Nanobody mutations at the surface of a MarR family regulator

The surface this nanobody covers is a patch of beta strands bearing aromatic, aliphatic and basic side chains, bordered by a loop rich in acidic and polar residues. It belongs to a DNA-binding MarR family transcriptional regulator from Faecalicoccus acidiformans. Every structure and every effect on binding described here is a computed prediction, not a measurement.

Target sequence: MAKYKERYFLQVDRGVFDSDYKDLTPSACKVYFMLCELEHRFCTDDSNYFFRTNEDLAEDTGLNISTVKRAKKELVEKKYVKTFPIHFQKVATKTRSKKKVTAYRILKRGSV

Starting nanobody: EVQLVESGGGLVQAGGSLRLSCVASGITIRHNLMAWYRQPPGNERDWVATIVGKRTFYADSVKGRFTVSRDNAKNTLYLQMNSLEPEDTATYYCWDFDNEIWGQGTLVTVSS

Predicted starting complex, target first:
Amino acid sequence: MAKYKERYFLQVDRGVFDSDYKDLTPSACKVYFMLCELEHRFCTDDSNYFFRTNEDLAEDTGLNISTVKRAKKELVEKKYVKTFPIHFQKVATKTRSKKKVTAYRILKRGSV
Amino acid sequence: EVQLVESGGGLVQAGGSLRLSCVASGITIRHNLMAWYRQPPGNERDWVATIVGKRTFYADSVKGRFTVSRDNAKNTLYLQMNSLEPEDTATYYCWDFDNEIWGQGTLVTVSS
């Protein structure tokens, strides 16, 4: 029988709930929540940006790629996040896959 | 007043090198996502390189030839351009993604 262990918590900016939260699609909410977790996991002291591929984010959320892309667009348009796409037009790599990485910054939506 | 000022452009022979500078005033660029773009004559601007924190990213067309760097003490962004080709001819712009501000641009002309 598994014993209870102290939970690791994610702090969420409560200002999200004072804005357009009720108008977000469920997929956008799912992606936003995961982006907050990724910020906590990967953000360093040298910037407020973290990086994730669309493929990794789809795996993180359990959504397909097209749903992830649509959710990202919604979050950007509604000012939940800023993104900067790093595009590789032609990848000369040891693999055949193209690499596209997005830099994410989660925008503050209220005072804390 | 926030300002980005590019310099270091000029006429150079194919195969040559140039170093562009972008001096920021009124803001500190240390933690910002900074980028270089270029606009070839008669064309749309194209992304060239990005620096954020210790990470750098490059368009495939310039990878291995161009190096973006930042001197935080001088609040200056650099683009070292080696092995220049006529196709690199463009006006080069510095971009601060965090503040959404462009520099005025510096012209680079690469002759054969």

Residues are numbered sequentially along each chain, not by an antibody scheme. In the starting model, binder Leu33, Tyr37, Trp47, Thr50 and Phe97 gather around target Phe84, while binder Val52, Arg55 and Phe57 cover target Phe51. Binder Asp98 and Glu100 form salt bridges with target Arg105 and Lys82, respectively. Each mutation is made in the binder and judged against the baseline, meaning the best design so far.

What is the expected binding outcome of Phe57Thr relative to the baseline? Binding is likely impaired. In CDR2, Phe57 rests against target Phe51 and Ile86, a hydrophobic pair well suited to an aromatic ring. The mutant cannot be placed reliably, so its contacts are unknown, but a short, partly polar threonine probably covers less of this patch.

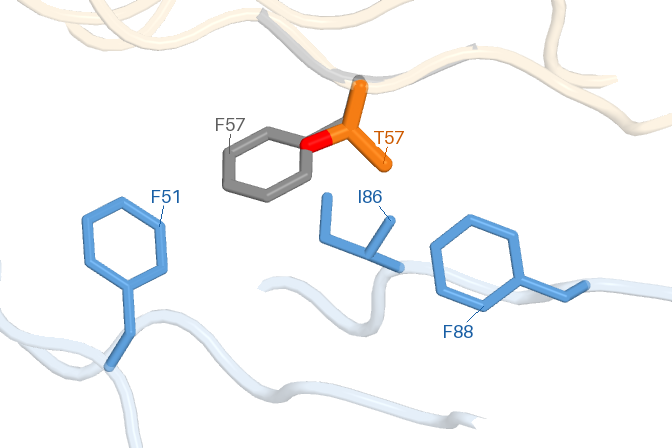
Phe57Thr laid onto the baseline pose, with the old side chain gray, the new one orange, and target Phe51, Ile86 and Phe88 blue. Only one of the repeated predictions is pictured each time, with dashes for its possible hydrogen bonds; the discussion ignores those that don't recur across predictions.

If we introduce Thr50Ser, should we expect the binder to improve? No, expect a decline. Thr50 of CDR2 lies against target Phe84 and Ile86. Serine keeps the hydroxyl and gives up the methyl group. Although the mutant's pose is uncertain, the result suggests that even this small piece of nonpolar surface matters.

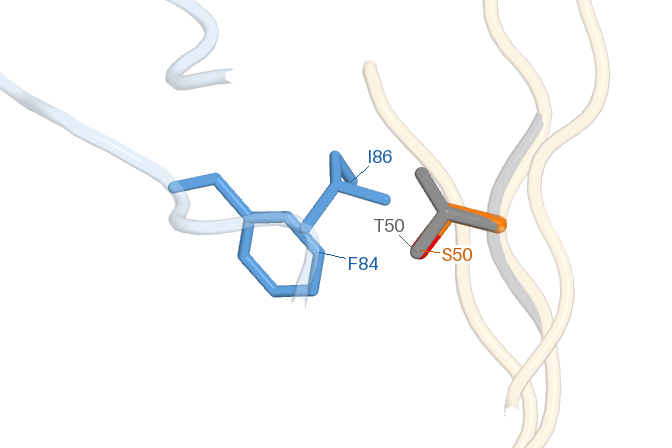
Thr50Ser laid onto the baseline pose, with target Phe84 and Ile86.

Does the Phe57Val mutant show enhanced predicted affinity over the baseline? No, it is diminished, and no dependable model shows what becomes of the contacts with target Phe51 and Ile86. Valine is hydrophobic, yet it loses ground as threonine does. The position therefore seems to need the reach or flat face of the ring.

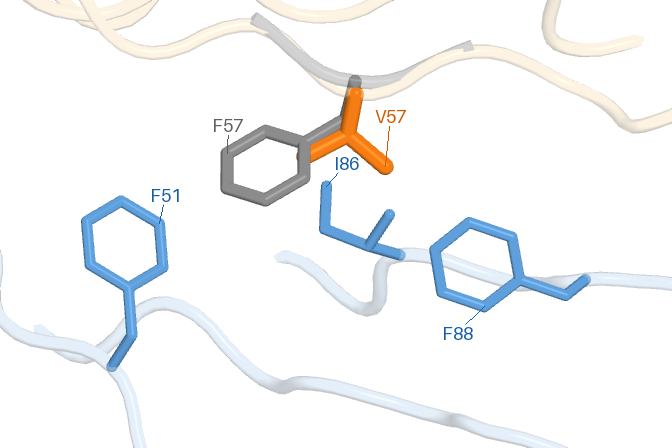
Phe57Val laid onto the baseline pose, with target Phe51, Ile86 and Phe88.

Which is predicted to bind more tightly, the Gly53Ile mutant or the baseline? The baseline is. Gly53 in CDR2 only grazes target Asp46 and Ser47. The mutant has no clear placement; a branched hydrophobic side chain may crowd this polar loop, or CDR2 may need the backbone freedom of glycine.

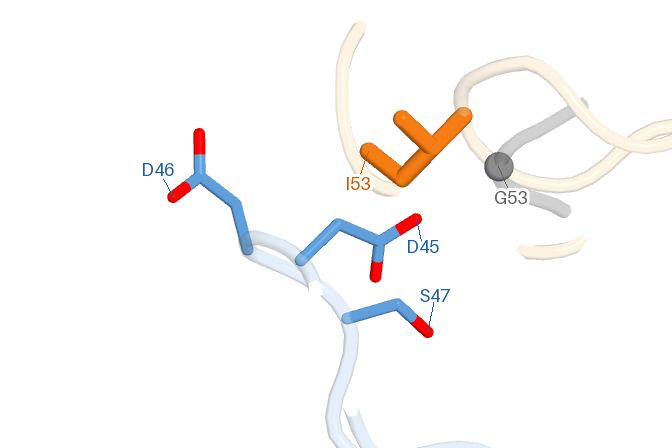
Gly53Ile with target Asp45, Asp46 and Ser47.

How is Arg55Pro expected to affect binding? It likely impairs it. Arg55 of CDR2 leans on the ring of target Phe51. Proline removes that long side chain, restricts the backbone and lacks an amide hydrogen. With the mutant's pose unresolved, lost packing and a distorted loop are both plausible causes.

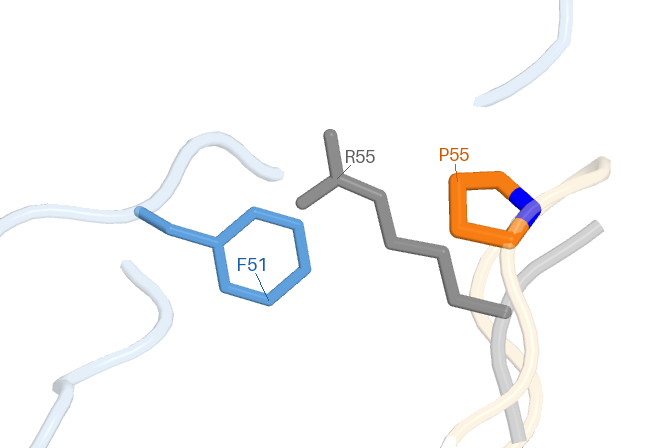
Arg55Pro with target Phe51.

Should we expect Asp98Asn to improve the binder? No, a decline is predicted. Asp98 in CDR3 touches and hydrogen-bonds to target Tyr49 and forms a salt bridge with target Arg105. Asparagine has nearly the same shape without the charge, which points to the salt bridge as important, though the mutant yields no trustworthy complex to confirm this.

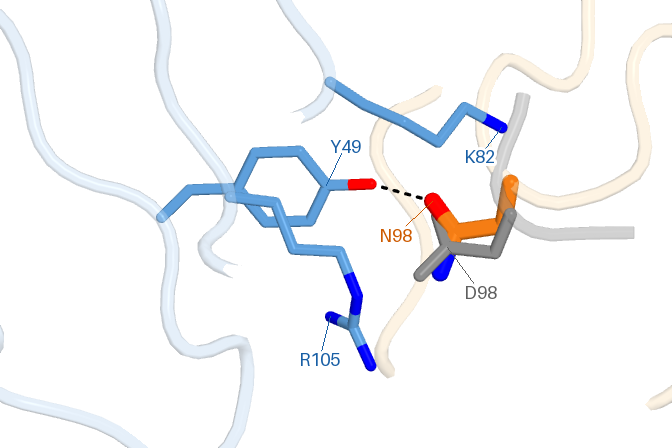
Asp98Asn with target Tyr49, Lys82 and Arg105.

Does Arg30Tyr enhance the computed affinity? No, it is comparable. Arg30 in CDR1 merely brushes target Asp46, and tyrosine finds no lasting contact. Little appears to be lost or gained at this edge of the interface, and the baseline keeps its arginine.

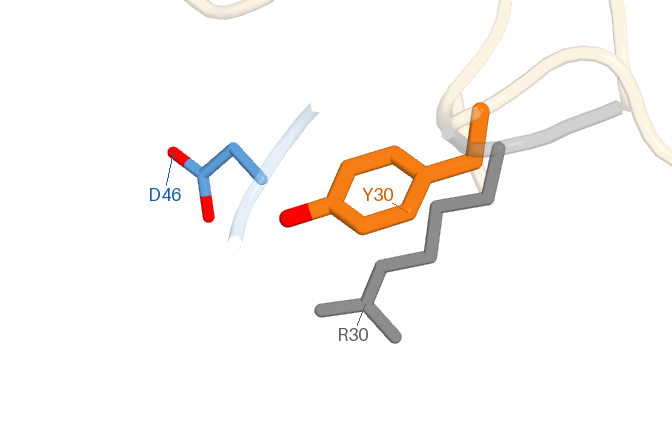
Arg30Tyr with target Asp46.

Between the Thr50Asn mutant and the baseline, which is expected to bind more tightly? The baseline is. Asparagine brings a polar amide to the place where threonine meets target Phe84 and Ile86, and the binding geometry becomes uncertain. Both serine and asparagine lack threonine's methyl-bearing branch, which may be what fits this nonpolar spot.

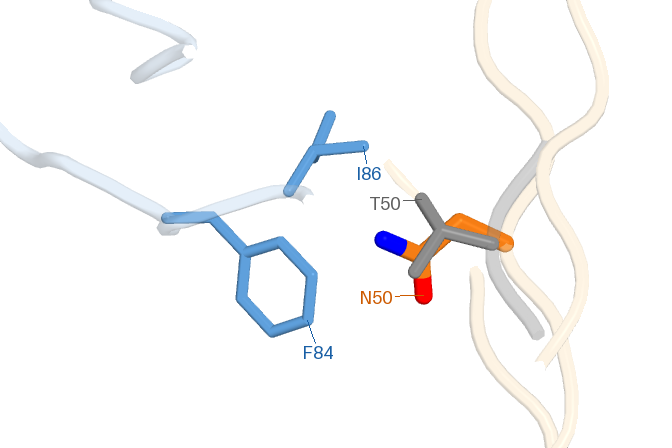
Thr50Asn with target Phe84 and Ile86.

What is the predicted outcome of Ala35Phe? Binding is likely impaired. Ala35, at the end of CDR1, is just within reach of target Phe84. The mutant settles into no convincing pose. Several binder side chains already surround that target ring, so there is probably no room for a phenylalanine.

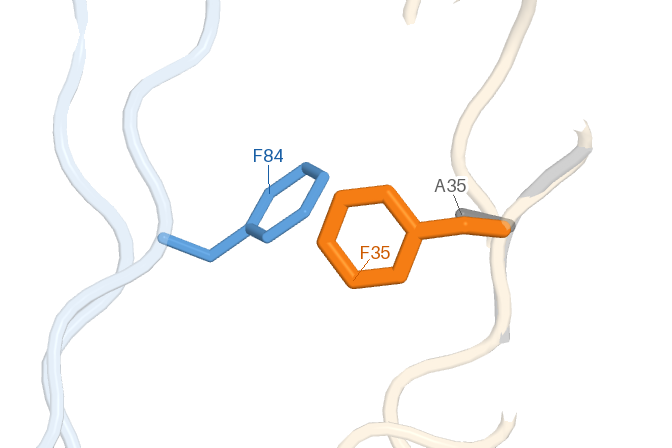
Ala35Phe laid onto the baseline pose, with target Phe84.

If we introduce Phe97Val, should binding improve? No, expect no meaningful change. Phe97 in CDR3 touches target Tyr49, Lys82, Thr83 and Phe84, and its backbone hydrogen-bonds to Lys82. Valine retains only that bond and the Phe84 contact, so the ring's wider packing seems to bring little net benefit. The mutation is not carried forward.

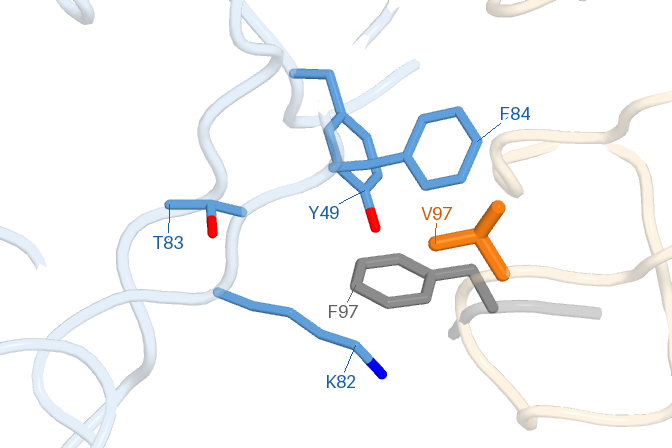
Phe97Val with target Tyr49, Lys82, Thr83 and Phe84.

Does the Val52Phe mutant show higher predicted affinity than the baseline? No, it is greatly diminished. Val52 of CDR2 nestles against target Tyr49 and Phe51. Aromatic neighbors can welcome another ring, but only where space allows. Crowding is the likely problem, although the mutant cannot be positioned well enough to show it.

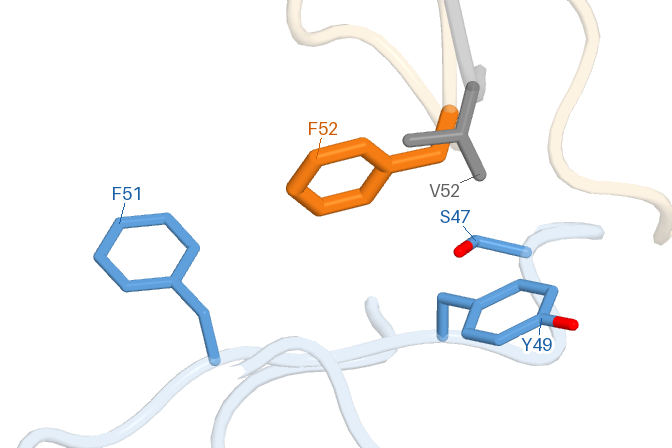
Val52Phe with target Ser47, Tyr49 and Phe51.

Which has the tighter modelled binding, the Leu33Val mutant or the baseline? The baseline does, by a wide margin. Leu33 in CDR1 spans target Tyr49 and Phe84. No reliable pose emerges with valine, which is shorter and branches closer to the backbone, and so may be unable to reach both rings.

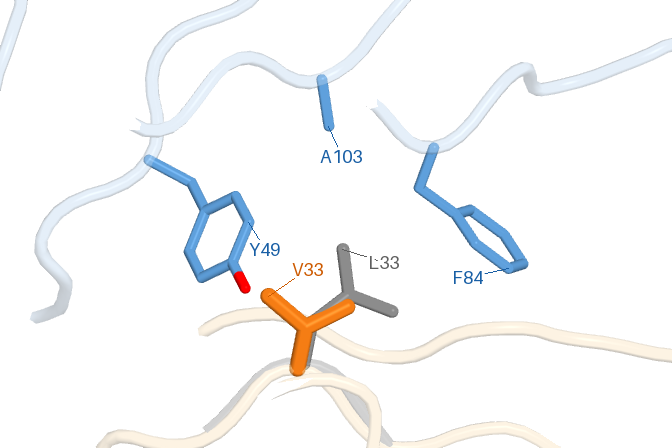
Leu33Val laid onto the baseline pose, with target Tyr49, Phe84 and Ala103.

What binding outcome is expected of His31Arg? Binding is likely improved, and this mutant becomes the baseline. His31 in CDR1 engages only target Asp46, through packing and a hydrogen bond to its backbone. Arginine lies along target Asp45, Asp46 and Ser47 and hydrogen-bonds to the backbones of Asp45 and Ser47. It also bonds to target Asn48 through both side chain and backbone, while binder Arg30 gains a hydrogen bond to the backbone of target Asp45. A long, positive hydrogen-bond donor appears well matched to this acidic loop and its carbonyls.

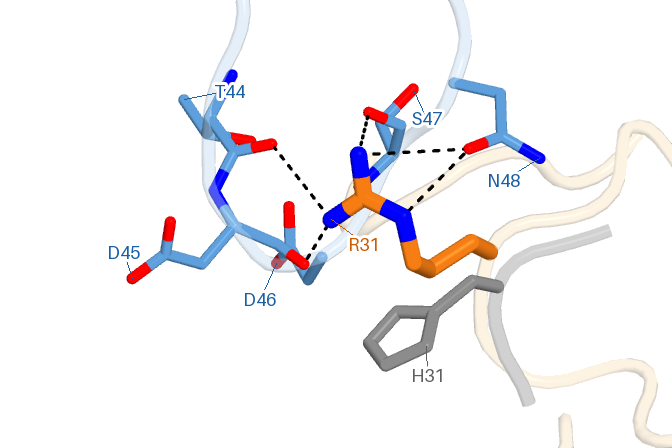
His31Arg with target Thr44, Asp45, Asp46, Ser47 and Asn48.

If we now add Phe97Asn, should we expect the binder to improve? Yes, a large improvement is expected, and the baseline becomes His31Arg + Phe97Asn. Of phenylalanine's packing against target Tyr49, Lys82, Thr83 and Phe84, asparagine keeps the part with Phe84, and it adds hydrogen bonds to Tyr49 and the backbone of Thr83. Binder positions 97 and 98 give up their backbone bonds to target Lys82. Compared with the preceding baseline, binder Ala35 and Tyr37 gain contact with target Phe84, and binder Phe57 with target Phe88. The small amide seems to satisfy polar groups that a ring cannot, and may let the surrounding surfaces sit closer.

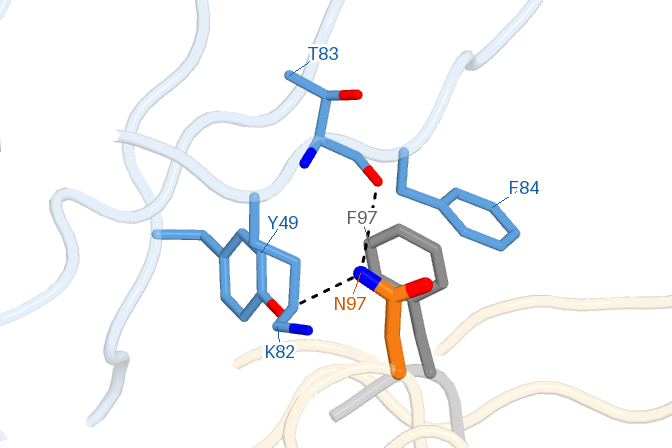
Phe97Asn with target Tyr49, Lys82, Thr83 and Phe84.

Does Leu33Met enhance predicted affinity over this baseline? No, it is sharply diminished. Methionine still meets target Tyr49 but trades target Phe84 for Ile86. Binder Ala35, Tyr37 and Thr50 also lose touch with Phe84, while binder Trp47 picks up target Ile86 and His87. The longer, unbranched chain apparently shifts the interface, and the new contacts do not make up for the disrupted cluster.

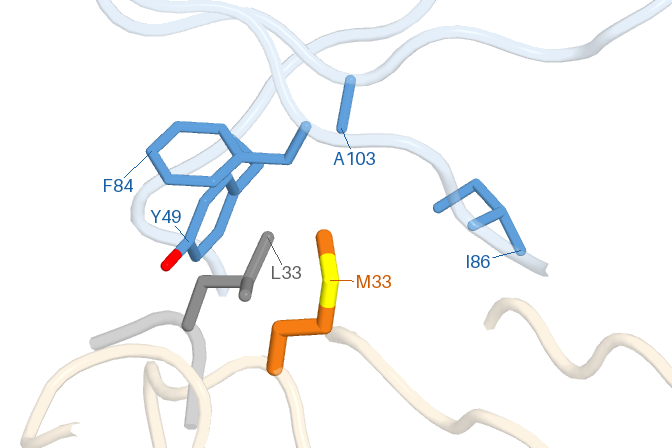
Leu33Met with target Tyr49, Phe84, Ile86 and Ala103.

Which is predicted to hold the target more tightly, the Lys54Gln mutant or the baseline? Neither; they look equivalent, and lysine stays. Lys54 in CDR2 hardly reaches target Asp46, whereas glutamine hydrogen-bonds to it. The new bond brings no evident gain, perhaps because it competes with water or comes at the cost of a favorable charge.

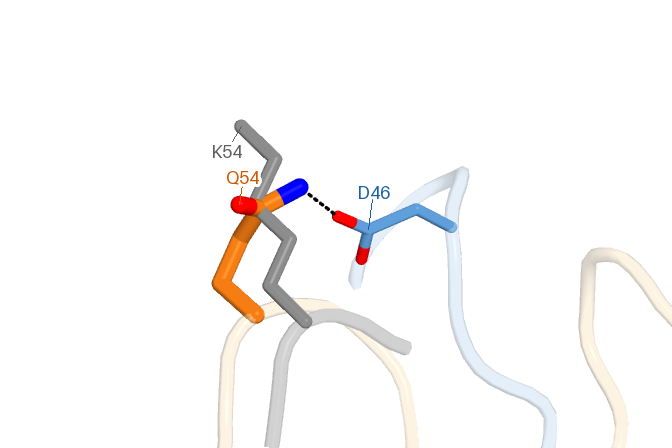
Lys54Gln with target Asp46.

How is Asn97Leu expected to fare against the baseline? Binding is likely impaired. Leucine is close to asparagine in size, but its side chain cannot hydrogen-bond to target Tyr49 or Thr83. It rests against Tyr49 instead, with a backbone bond to target Lys82. Position 97, Ala35 and Tyr37 of the binder all lose contact with target Phe84, although binder Trp95 gains it. This suggests that asparagine's advantage depends on its polarity.

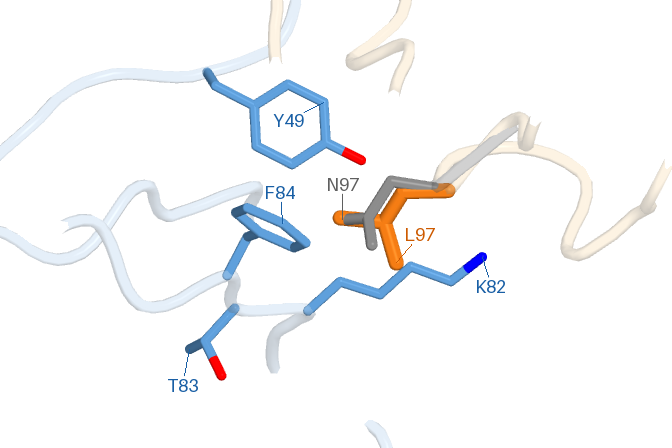
Asn97Leu with target Tyr49, Lys82, Thr83 and Phe84.

Would we expect Leu33Asn to improve the binder? No, expect a steep decline. A polar amide replaces the hydrocarbon lying against target Tyr49 and Phe84, and the mutant's placement is unclear. Since valine and methionine also fare much worse than leucine, this position seems to demand a particular shape as well as hydrophobicity.

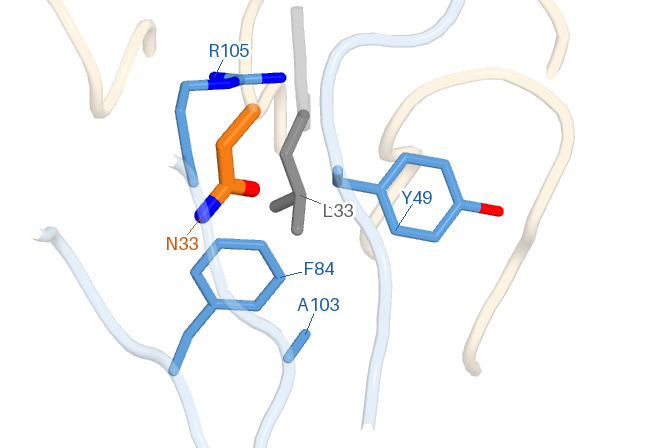
Leu33Asn with target Tyr49, Phe84, Ala103 and Arg105.

Does the Asp98His mutant show enhanced computed affinity? No, it is greatly diminished. In this baseline, Asp98 hydrogen-bonds to target Asn48 and Tyr49 and forms the salt bridge with target Arg105. Histidine loses these interactions, offering only packing and a backbone hydrogen bond with Arg105, and binder Asn97 loses its bond to target Thr83. As with Asp98Asn, removing the negative charge is a likely cause.

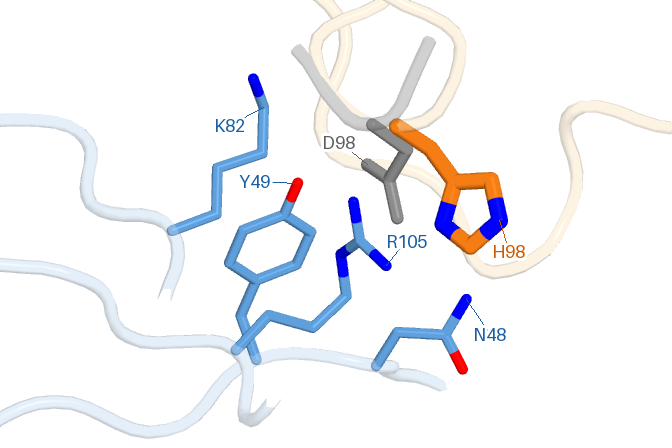
Asp98His with target Asn48, Tyr49, Lys82 and Arg105.

The best design overall is His31Arg + Phe97Asn. It is predicted to bind far better than the starting nanobody, and its interface is modelled with moderate confidence.

Final sequence: EVQLVESGGGLVQAGGSLRLSCVASGITIRRNLMAWYRQPPGNERDWVATIVGKRTFYADSVKGRFTVSRDNAKNTLYLQMNSLEPEDTATYYCWDNDNEIWGQGTLVTVSS

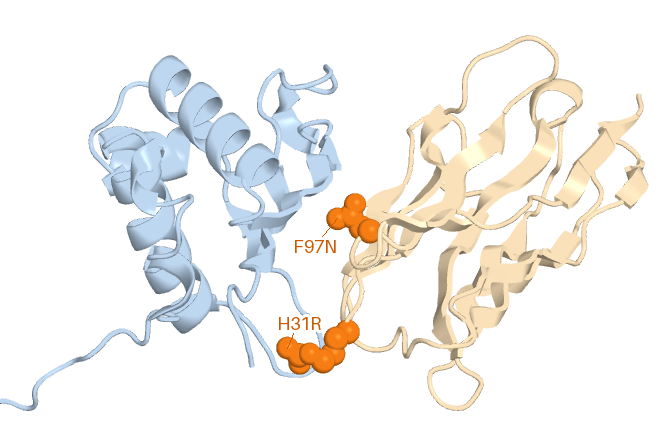
The whole final complex, with the target pale blue, the binder pale orange and the side chains changed by His31Arg + Phe97Asn as orange spheres.

Against this target, the predictions favor a closely fitted hydrophobic center. Binder Leu33 bridges target Tyr49 and Phe84, with a small Ala35, a branched Thr50 and the untested framework residues Tyr37 and Trp47 completing the cluster around Phe84. Target Phe51 is best served by a compact valine at binder position 52, a long arginine at 55 and an aromatic ring at 57.

Around that center, they favor specific polar partners: arginine at binder position 31 for the target loop from Asp45 to Asn48, asparagine at 97 for target Tyr49 and the Thr83 backbone, and a negative aspartate at 98 for target Arg105. The changes tried at binder positions 30 and 54 make little difference. The predictions argue against adding bulk at 35, 52 or 53, reshaping 33 or 50, shrinking 57, placing proline at 55, making 97 hydrophobic or removing the charge at 98.